# Refining a minibinder against a BrnT family toxin

The target was a BrnT family toxin from Pseudomonadota, and the starting design was a minibinder of 84 residues.

Target sequence: MEIEFDSDKRDKTLTERGMDFARAGEVFAGRHFTAEDTREDYSEPRHITVGKLDGRMVVMVWTPRGEARRIISMRKANEREQARYAHRLD

Starting binder sequence: MEELAKKLAKDPKLFKKLEKAYDIMDKNGPGKKVDKKEFKKARKTIEDILEELSGKPYKSDDGDPDDTYYDADELIEAVKKLLQ

Modelled complex:
């Protein structure tokens, strides 16, 4: 699985949140679940993945690019999300 | 973020408005049945509040609502700490 992203957005997210898009493959390789992102009418399909990075629950938004996945955002899960989804990642 | 939290701690009506909108975004999260109309309205409410507090236009990268959700969550937690 190949990971793609906008390099400026990757750098901004790493600086502001401590989250590195380049490590998304580690999240997909571990315990995770994915749902379709239907919160808005996007011009292309978007998906939301909840998984772990360095033992912490993270939330990623991404879109398919052939065999690659383009990362749109990555953030830590808040306390509500951790409580809500922990059993999905056991 | 601490400066915005101090402003919001002094405005309980605005803080309640932020919390209600945040709760609406939260219930439309991953794996849940989504109401796009209420989600969009809640997102706009949060973004308008963030603009009012900062004095700057609010802009999520790539139109991603998770930026708005993340920023609201951080701000609400900061306000709660000030009000303890």
């Amino acid at each position: 699985m190949e990971i793609e992203f906008d390099s400026d957005k990757r750098d901004k997210t790493l600086t502001e949140r401590g989250m590195d898009f380049a490590r998304a493959g580690e999240v997909f390789a571990g315990r995770h679940f994915t749902a379709e992102d239907t919160r808005e009418d996007y011009s292309e399909p978007r998906h939301i993945t909840v998984g772990k990075l360095d033992g912490r629950m993270v939330v990623m938004v991404w879109t398919p690019r052939g065999e690659a996945r383009r990362i749109i955002s990555m953030r830590k899960a808040n306390e509500r999300e951790q409580a809500r989804y922990a059993h999905r990642l056991d | 973020m601490e400066e915005l939290a101090k402003k919001l701690a002094k405005d309980p009506k605005l803080f309640k408005k932020l919390e209600k909108a945040y709760d609406i975004m939260d219930k439309n999260g991953p794996g849940k049945k989504v109401d796009k109309k209420e989600f969009k309205k809640a997102r706009k409410t949060i973004e308008d509040i963030l603009e009012e507090l900062s004095g700057k236009p609010y802009k999520s990268d790539d139109g991603d609502p998770d930026d708005t959700y993340y920023d609201a969550d951080e701000l609400i937690e900061a306000v709660k700490k000030l009000l303890q």

Every structure and outcome here is a computed prediction, not a laboratory measurement.

The starting binder met the target with three helices and two loops. Helix 2 offered D23 and D26 to target R80, helix 3 lay along target residues T38 to D41, and helix 4 set aspartates and tyrosines against a region including target R17 and R75. One loop placed P30 on target I48, V50 and Y85, while the other brought D61 and D62 to target K9. This design was the first lead, and each round mutated whichever design led at the time.

## Round 1: R43M and D73A

Binder R43, in helix 3, formed a salt bridge with target E40, and binder D73, in helix 4, rested against target N78. With R43M and D73A, the binder was predicted to bind less readily, and the lead stood.

Methionine only grazed E40, and alanine made no lasting contact. Losing the charge pair was a plausible cause, although either mutation could have contributed.

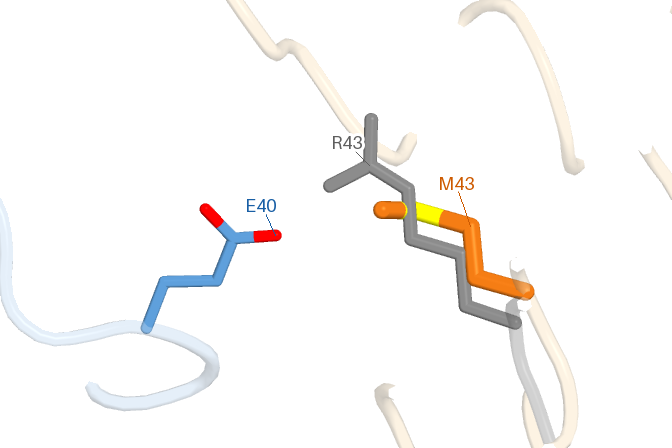
R43M beside target E40, with the old side chain in gray, the new one in orange and the target residue in blue. Here and below, any dashes link polar atoms that lie close in one sampled model; some don't hold up in repeat predictions, and the text doesn't count them.

## Round 2: R43K and D61S

The same arginine, partner of target E40, became lysine. Binder loop residue D61, which touched target K9 and paired with K12, became serine. Predicted binding was preserved, and neither mutation was adopted.

Lysine maintained the salt bridge to E40, suggesting that either positive side chain could serve. Serine stayed against K9 and gave up the bridge to K12 at no evident cost.

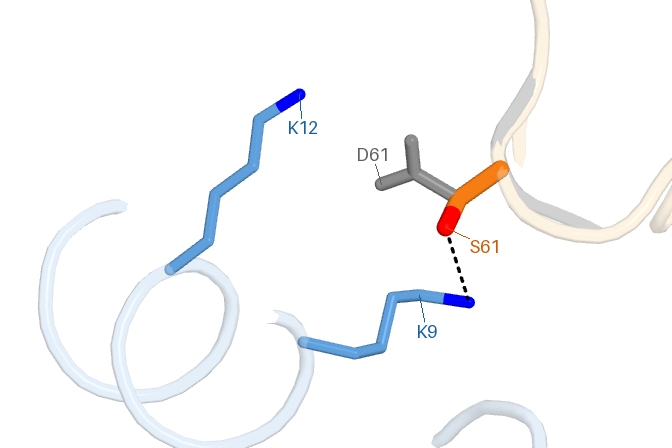
D61S with target K9 and K12.

## Round 3: K32L and D61I

Binder loop residue K32 lay against target R84, putting like charges close together, while binder D61 met target K9 and K12. The computed effect of K32L and D61I, judged against the current lead, was an improvement. Both were carried forward.

Leucine kept the R84 contact without the charge. Isoleucine lay against both lysines and made a backbone hydrogen bond to K9. Lysine and arginine have long carbon stems that can accommodate nonpolar neighbors, so better packing, reduced repulsion or both may have helped.

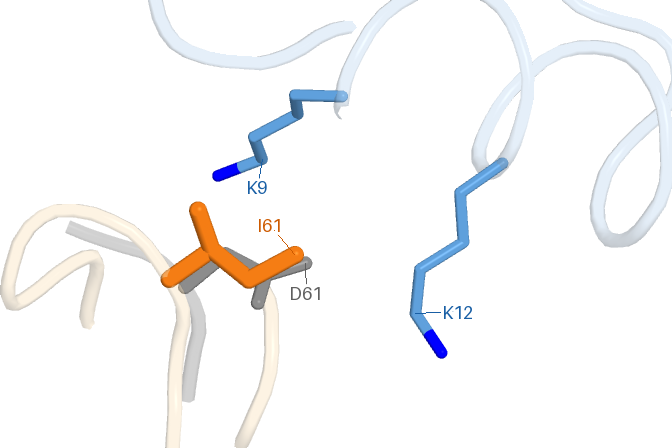
D61I with target K9 and K12.

## Round 4: P30I and I61S

Binder P30 sat on target I48, V50 and Y85, with a backbone hydrogen bond to Y85, and binder I61 leaned on target K9 and K12. Computationally, the binder carrying P30I and I61S bound unfavorably compared with the current lead and was set aside.

I30 kept proline's contacts and reached target V59, but S61 touched only K9, and binder L32 lost target R84. Thinner packing at 61 or the loss of proline's stiffening ring could account for the decline.

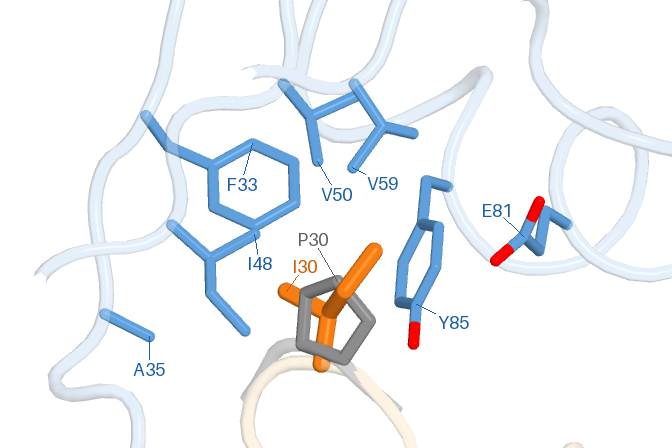
P30I among target I48, V50, V59 and Y85.

## Round 5: Y70I

Binder Y70, in helix 4, lay against target R17 and R75. With isoleucine there, the binder was expected to bind less readily, so tyrosine stayed.

Isoleucine touched the same arginines, so the contacts alone did not explain the loss. A flat aromatic ring may suit arginine's planar, charged end better than a branched aliphatic group does.

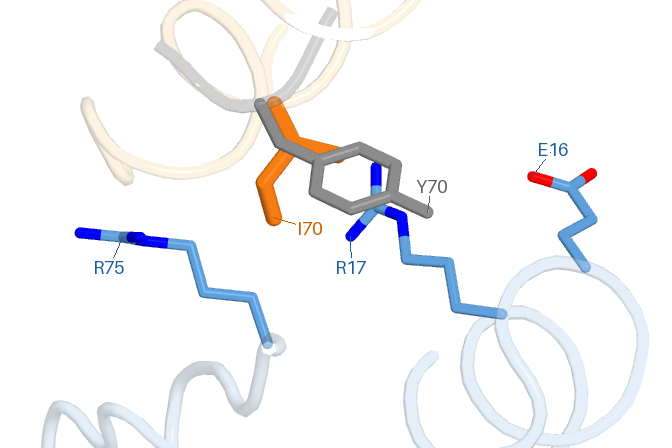
Y70I near target E16, R17 and R75.

## Round 6: F39Q

Binder F39, in helix 3, rested on target R39 and E40. Modelled binding under F39Q was preserved, and the lead was unchanged.

Glutamine held only R39, while binder K40 picked up target E40 and a salt bridge to D41. The ring appeared dispensable, perhaps because neighbors compensated.

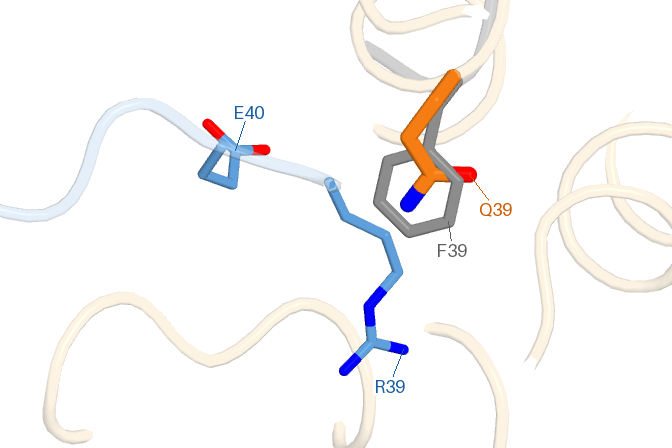
F39Q with target R39 and E40.

## Round 7: D62N

Binder loop residue D62 made a backbone hydrogen bond to target R46. Judged against the current lead, the predicted effect of D62N on binding was an improvement, and this variant became the lead.

Asparagine had different target partners: a backbone hydrogen bond to K9, a hydrogen bond to T13, and close contact with I72 and S73. Binder I61 traded K9 for target T13 and E16. An amide can donate hydrogen bonds and is easier to bury than a carboxylate, which probably let the loop settle more snugly.

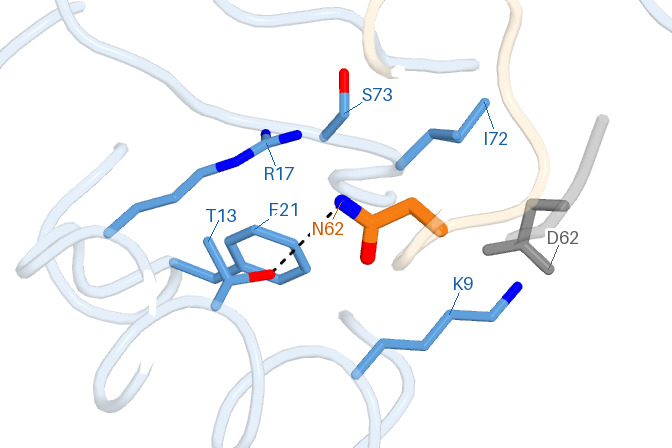
D62N near target K9, T13, I72 and S73, with the old binder laid onto the new pose.

## Round 8: G29S and N62S

Binder loop residue G29 only brushed target Y85, whereas binder N62 engaged target K9, T13, I72 and S73. With serine at both positions, computed binding compared unfavorably with the current lead, and the pair was dropped.

S29 gained a hydrogen bond to target R84, but S62 kept only I72, and binder P30 lost target F33 and V50. Serine may have been too short at 62, or replacing glycine may have disturbed the proline's seat.

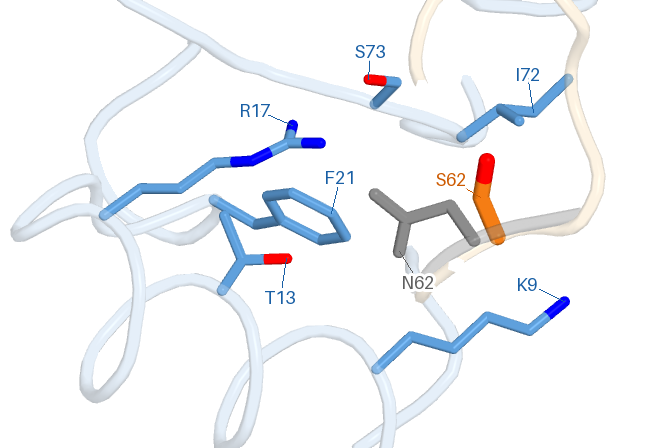
N62S near target K9, T13, I72 and S73.

## Round 9: I61D and D66S

Binder I61 contacted target K12, T13 and E16. Binder D66, in helix 4, bridged target R39 and R75 and touched V61. With I61D and D66S, the binder was predicted to bind less readily, and neither was kept.

D61 touched only target K9, and S66 made just a hydrogen bond to R39. Binder N62 also lost its bonds to K9 and T13. Both the missing salt bridges and the unsettled loop were plausible costs.

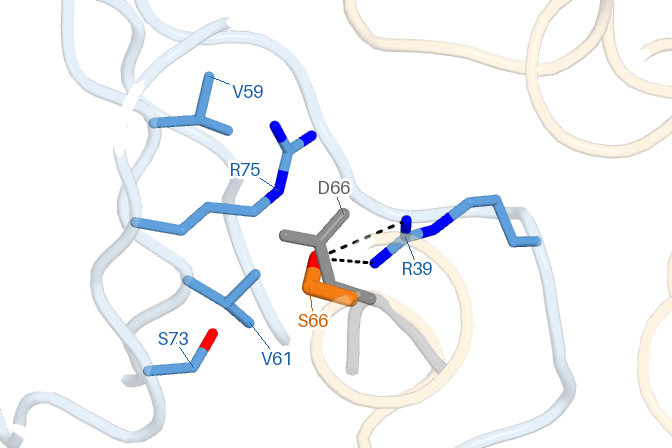
D66S with target R39, V61 and R75.

## Round 10: P30V and Y70E

Binder P30 nestled among target F33, I48, V50 and Y85, and binder Y70 met target R17, R75 and K76. Predicted binding under P30V and Y70E was severely impaired, and the lead stood.

Valine retained proline's contacts, while glutamate lost K76 but formed a salt bridge to R17. These modest differences hardly explained so large a drop. Removing the aromatic ring, already costly in round 5, probably contributed, and a looser loop at 30 may have too.

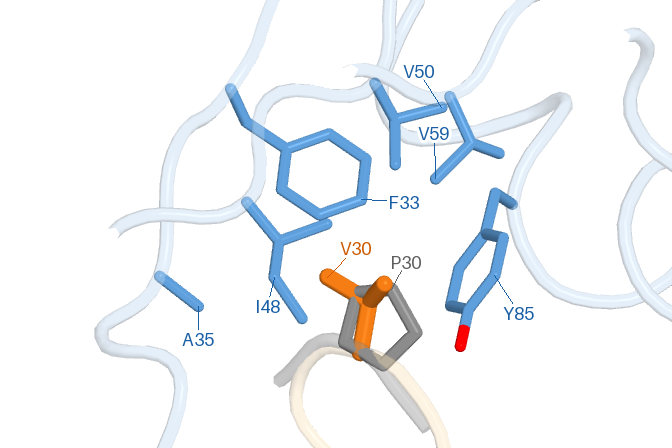
P30V among target F33, I48, V50 and Y85.

## Round 11: D26N

Binder D26, in helix 2, formed salt bridges with target R80 and R84. The modelled effect of D26N on binding was neutral, so aspartate remained.

Asparagine leaned on R80 and hydrogen-bonded to R84. These neutral contacts apparently made up for the charge pairs, which often add little when exposed to water.

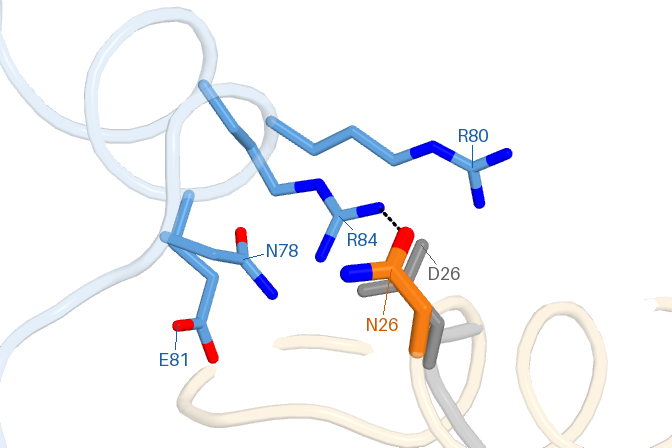
D26N with target R80 and R84.

## Round 12: D64L and D66P

Binder loop residue D64 paired with target R46 and touched I72, close to the like charge of target D37. Binder D66 bridged target R39 and R75. Computationally, the binder carrying D64L and D66P bound far less favorably than the current lead and was discarded.

Leucine lay against target K12 and R17 instead, and proline found no stable partner. Both residues' salt bridges vanished, and binder I61 and N62 lost contacts too. The missing charges, perhaps compounded by proline's backbone constraint, likely disrupted this stretch.

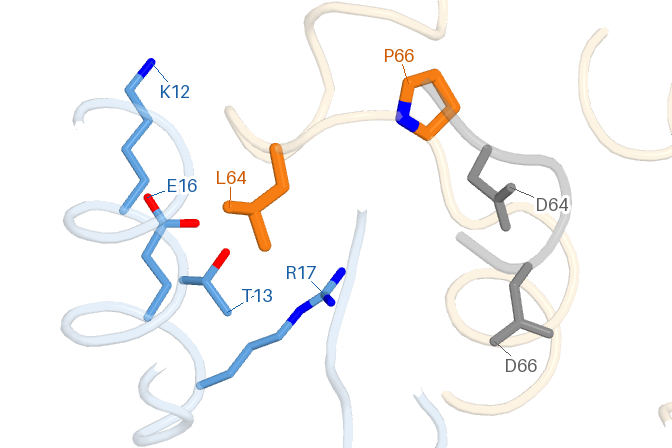
D64L and D66P with target K12, T13, E16 and R17, the old binder laid onto the new pose.

## Round 13: K36G and D64H

Binder K36, in helix 3, touched target T38 and paired with D41, while binder D64 sat by target D37, R46 and I72. With K36G and D64H, the binder was expected to bind as before, and the lead was retained.

Glycine had only a glancing contact with target R39. Histidine hydrogen-bonded to target D37 and Y42 and fitted against Y42, V61 and I72. Both mutations may have been harmless, or a gain at one may have offset a loss at the other.

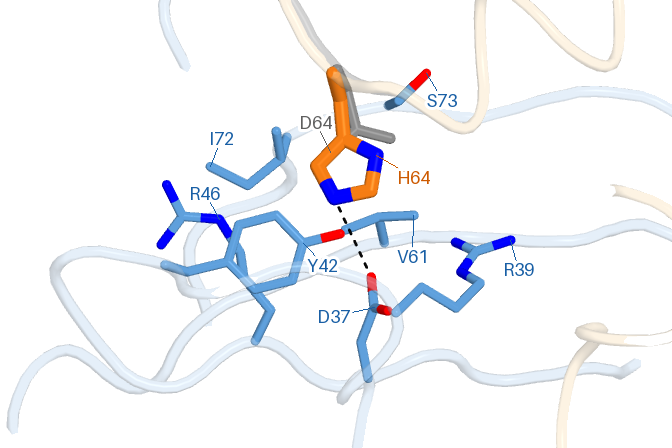
D64H among target D37, Y42, R46, V61 and I72.

## Round 14: D26Y and F39Y

Tyrosine replaced both binder D26, which bridged target R80 and R84, and binder F39, which rested on target R39 and E40. Predicted binding was preserved, and neither mutation was taken forward.

Y26 spread across target R80, E81 and R84, hydrogen-bonding to R84 and the R80 backbone. Y39 kept phenylalanine's partners. Both sites seemed to have room for tyrosine without needing it.

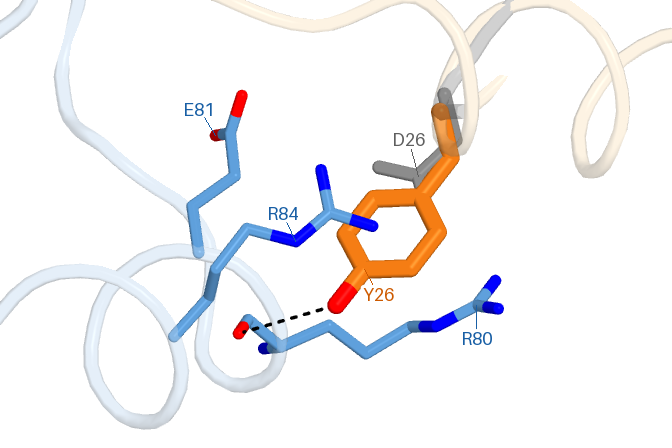
D26Y with target R80, E81 and R84.

## Round 15: K40N and R43N

In binder helix 3, K40 had no persistent target contact, and R43 paired with target E40. The computed effect of K40N and R43N was a reduction in binding, so both were rejected.

N40 merely skimmed target R39 and E40, and N43 lost touch with the target. Together with rounds 1 and 2, this suggested that a positive charge at 43 mattered, although that position was never mutated alone.

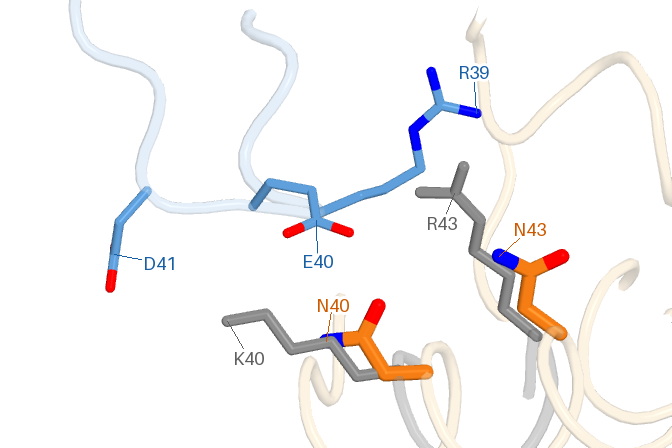
K40N and R43N near target R39, E40 and D41.

## Round 16: D26H

Binder D26, the partner of target R80 and R84, became histidine. Computationally, this binder bound comparably to the current lead, which stayed in place.

Histidine contacted both arginines and hydrogen-bonded to R84. As with asparagine and tyrosine, hydrogen bonding appeared to substitute adequately for charge.

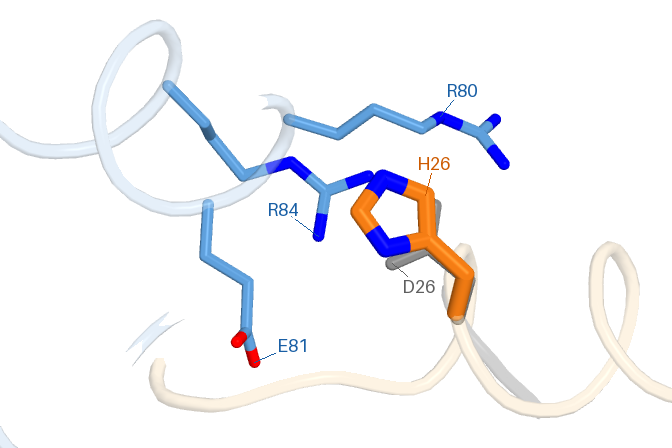
D26H with target R80, E81 and R84.

## Round 17: N62L and Y69K

Binder N62 engaged target K9, T13, I72 and S73. Binder Y69, in helix 4, lay on target R75 and E81 and hydrogen-bonded to N78. With N62L and Y69K, the binder was predicted to bind much less readily, and the lead stood.

Neither new residue held a contact, and the binder shifted on the target. Leucine lacks asparagine's hydrogen-bonding amide, and lysine may have been repelled by R75, but their shares of the loss could not be separated.

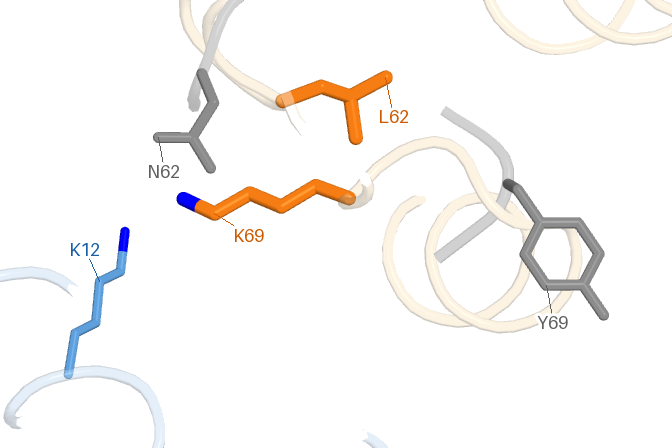
Y69K and N62L with target K12, the old binder laid onto the new pose.

## Round 18: P30I and I61L

Binder P30 occupied the patch formed by target F33, I48, V50 and Y85, and binder I61 lay along target K12, T13 and E16. Predicted binding under P30I and I61L was severely impaired, and the pair was discarded.

The binder could not be placed reliably on the target, leaving no contacts to interpret. Every variant lacking P30 had fared worse, which hinted at a role for its rigidity, but each also carried a second mutation.

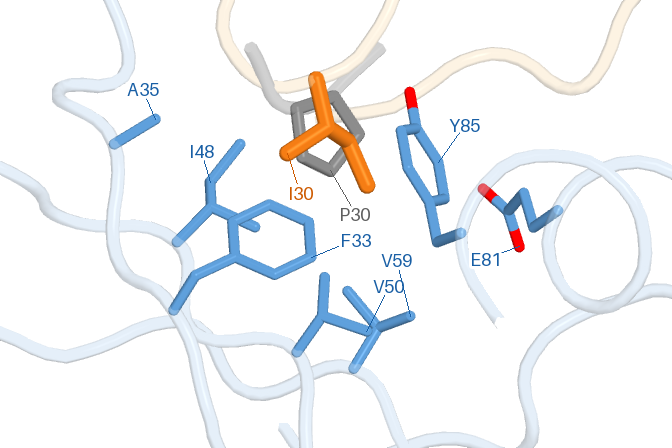
P30I with target F33, I48, V50 and Y85.

## The final design

The best design carried K32L, D61I and D62N. Its predicted binding was far better than that of the start, and its interface was modelled with confidence.

Final binder sequence: MEELAKKLAKDPKLFKKLEKAYDIMDKNGPGLKVDKKEFKKARKTIEDILEELSGKPYKSINGDPDDTYYDADELIEAVKKLLQ

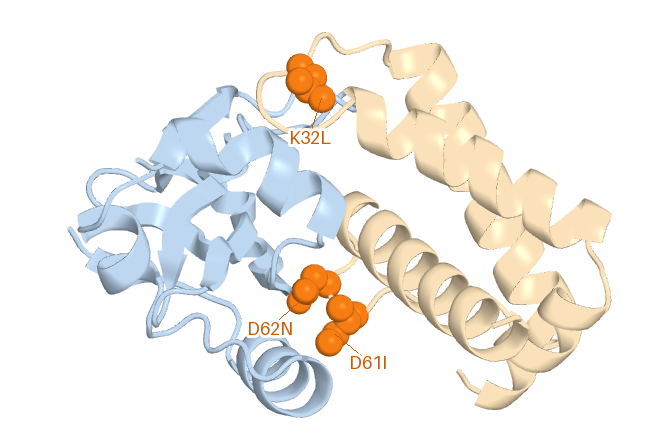
The final complex, with the target in pale blue, the binder in pale orange and the side chains that differ from the start as orange spheres.

## What this target wants from a binder

The clearest preferences came from single mutations. The predictions favor asparagine over aspartate at binder position 62, where it can hydrogen-bond to target T13 beside I72 and S73, and tyrosine over isoleucine at 70, against target R17 and R75. They also favor leucine at 32 together with isoleucine at 61, placing nonpolar side chains against target R84 and the helix bearing K12.

On the less direct evidence of paired mutations, the predictions favor proline at binder position 30 on the hydrophobic patch, a positive residue at 43 facing target E40, aspartate at 66 between target R39 and R75, and tyrosine at 69. Binder position 26 accepted several hydrogen-bonding side chains, 39 accepted glutamine or tyrosine, and histidine at 64 was tolerated alongside glycine at 36.

The predictions argue against removing the rings at binder positions 30, 69 and 70, the charges at 43 and 66, or the amide at 62. They also discourage answering every target lysine or arginine with an acid: on this surface they favor a few well-placed salt bridges among close-fitting, uncharged side chains.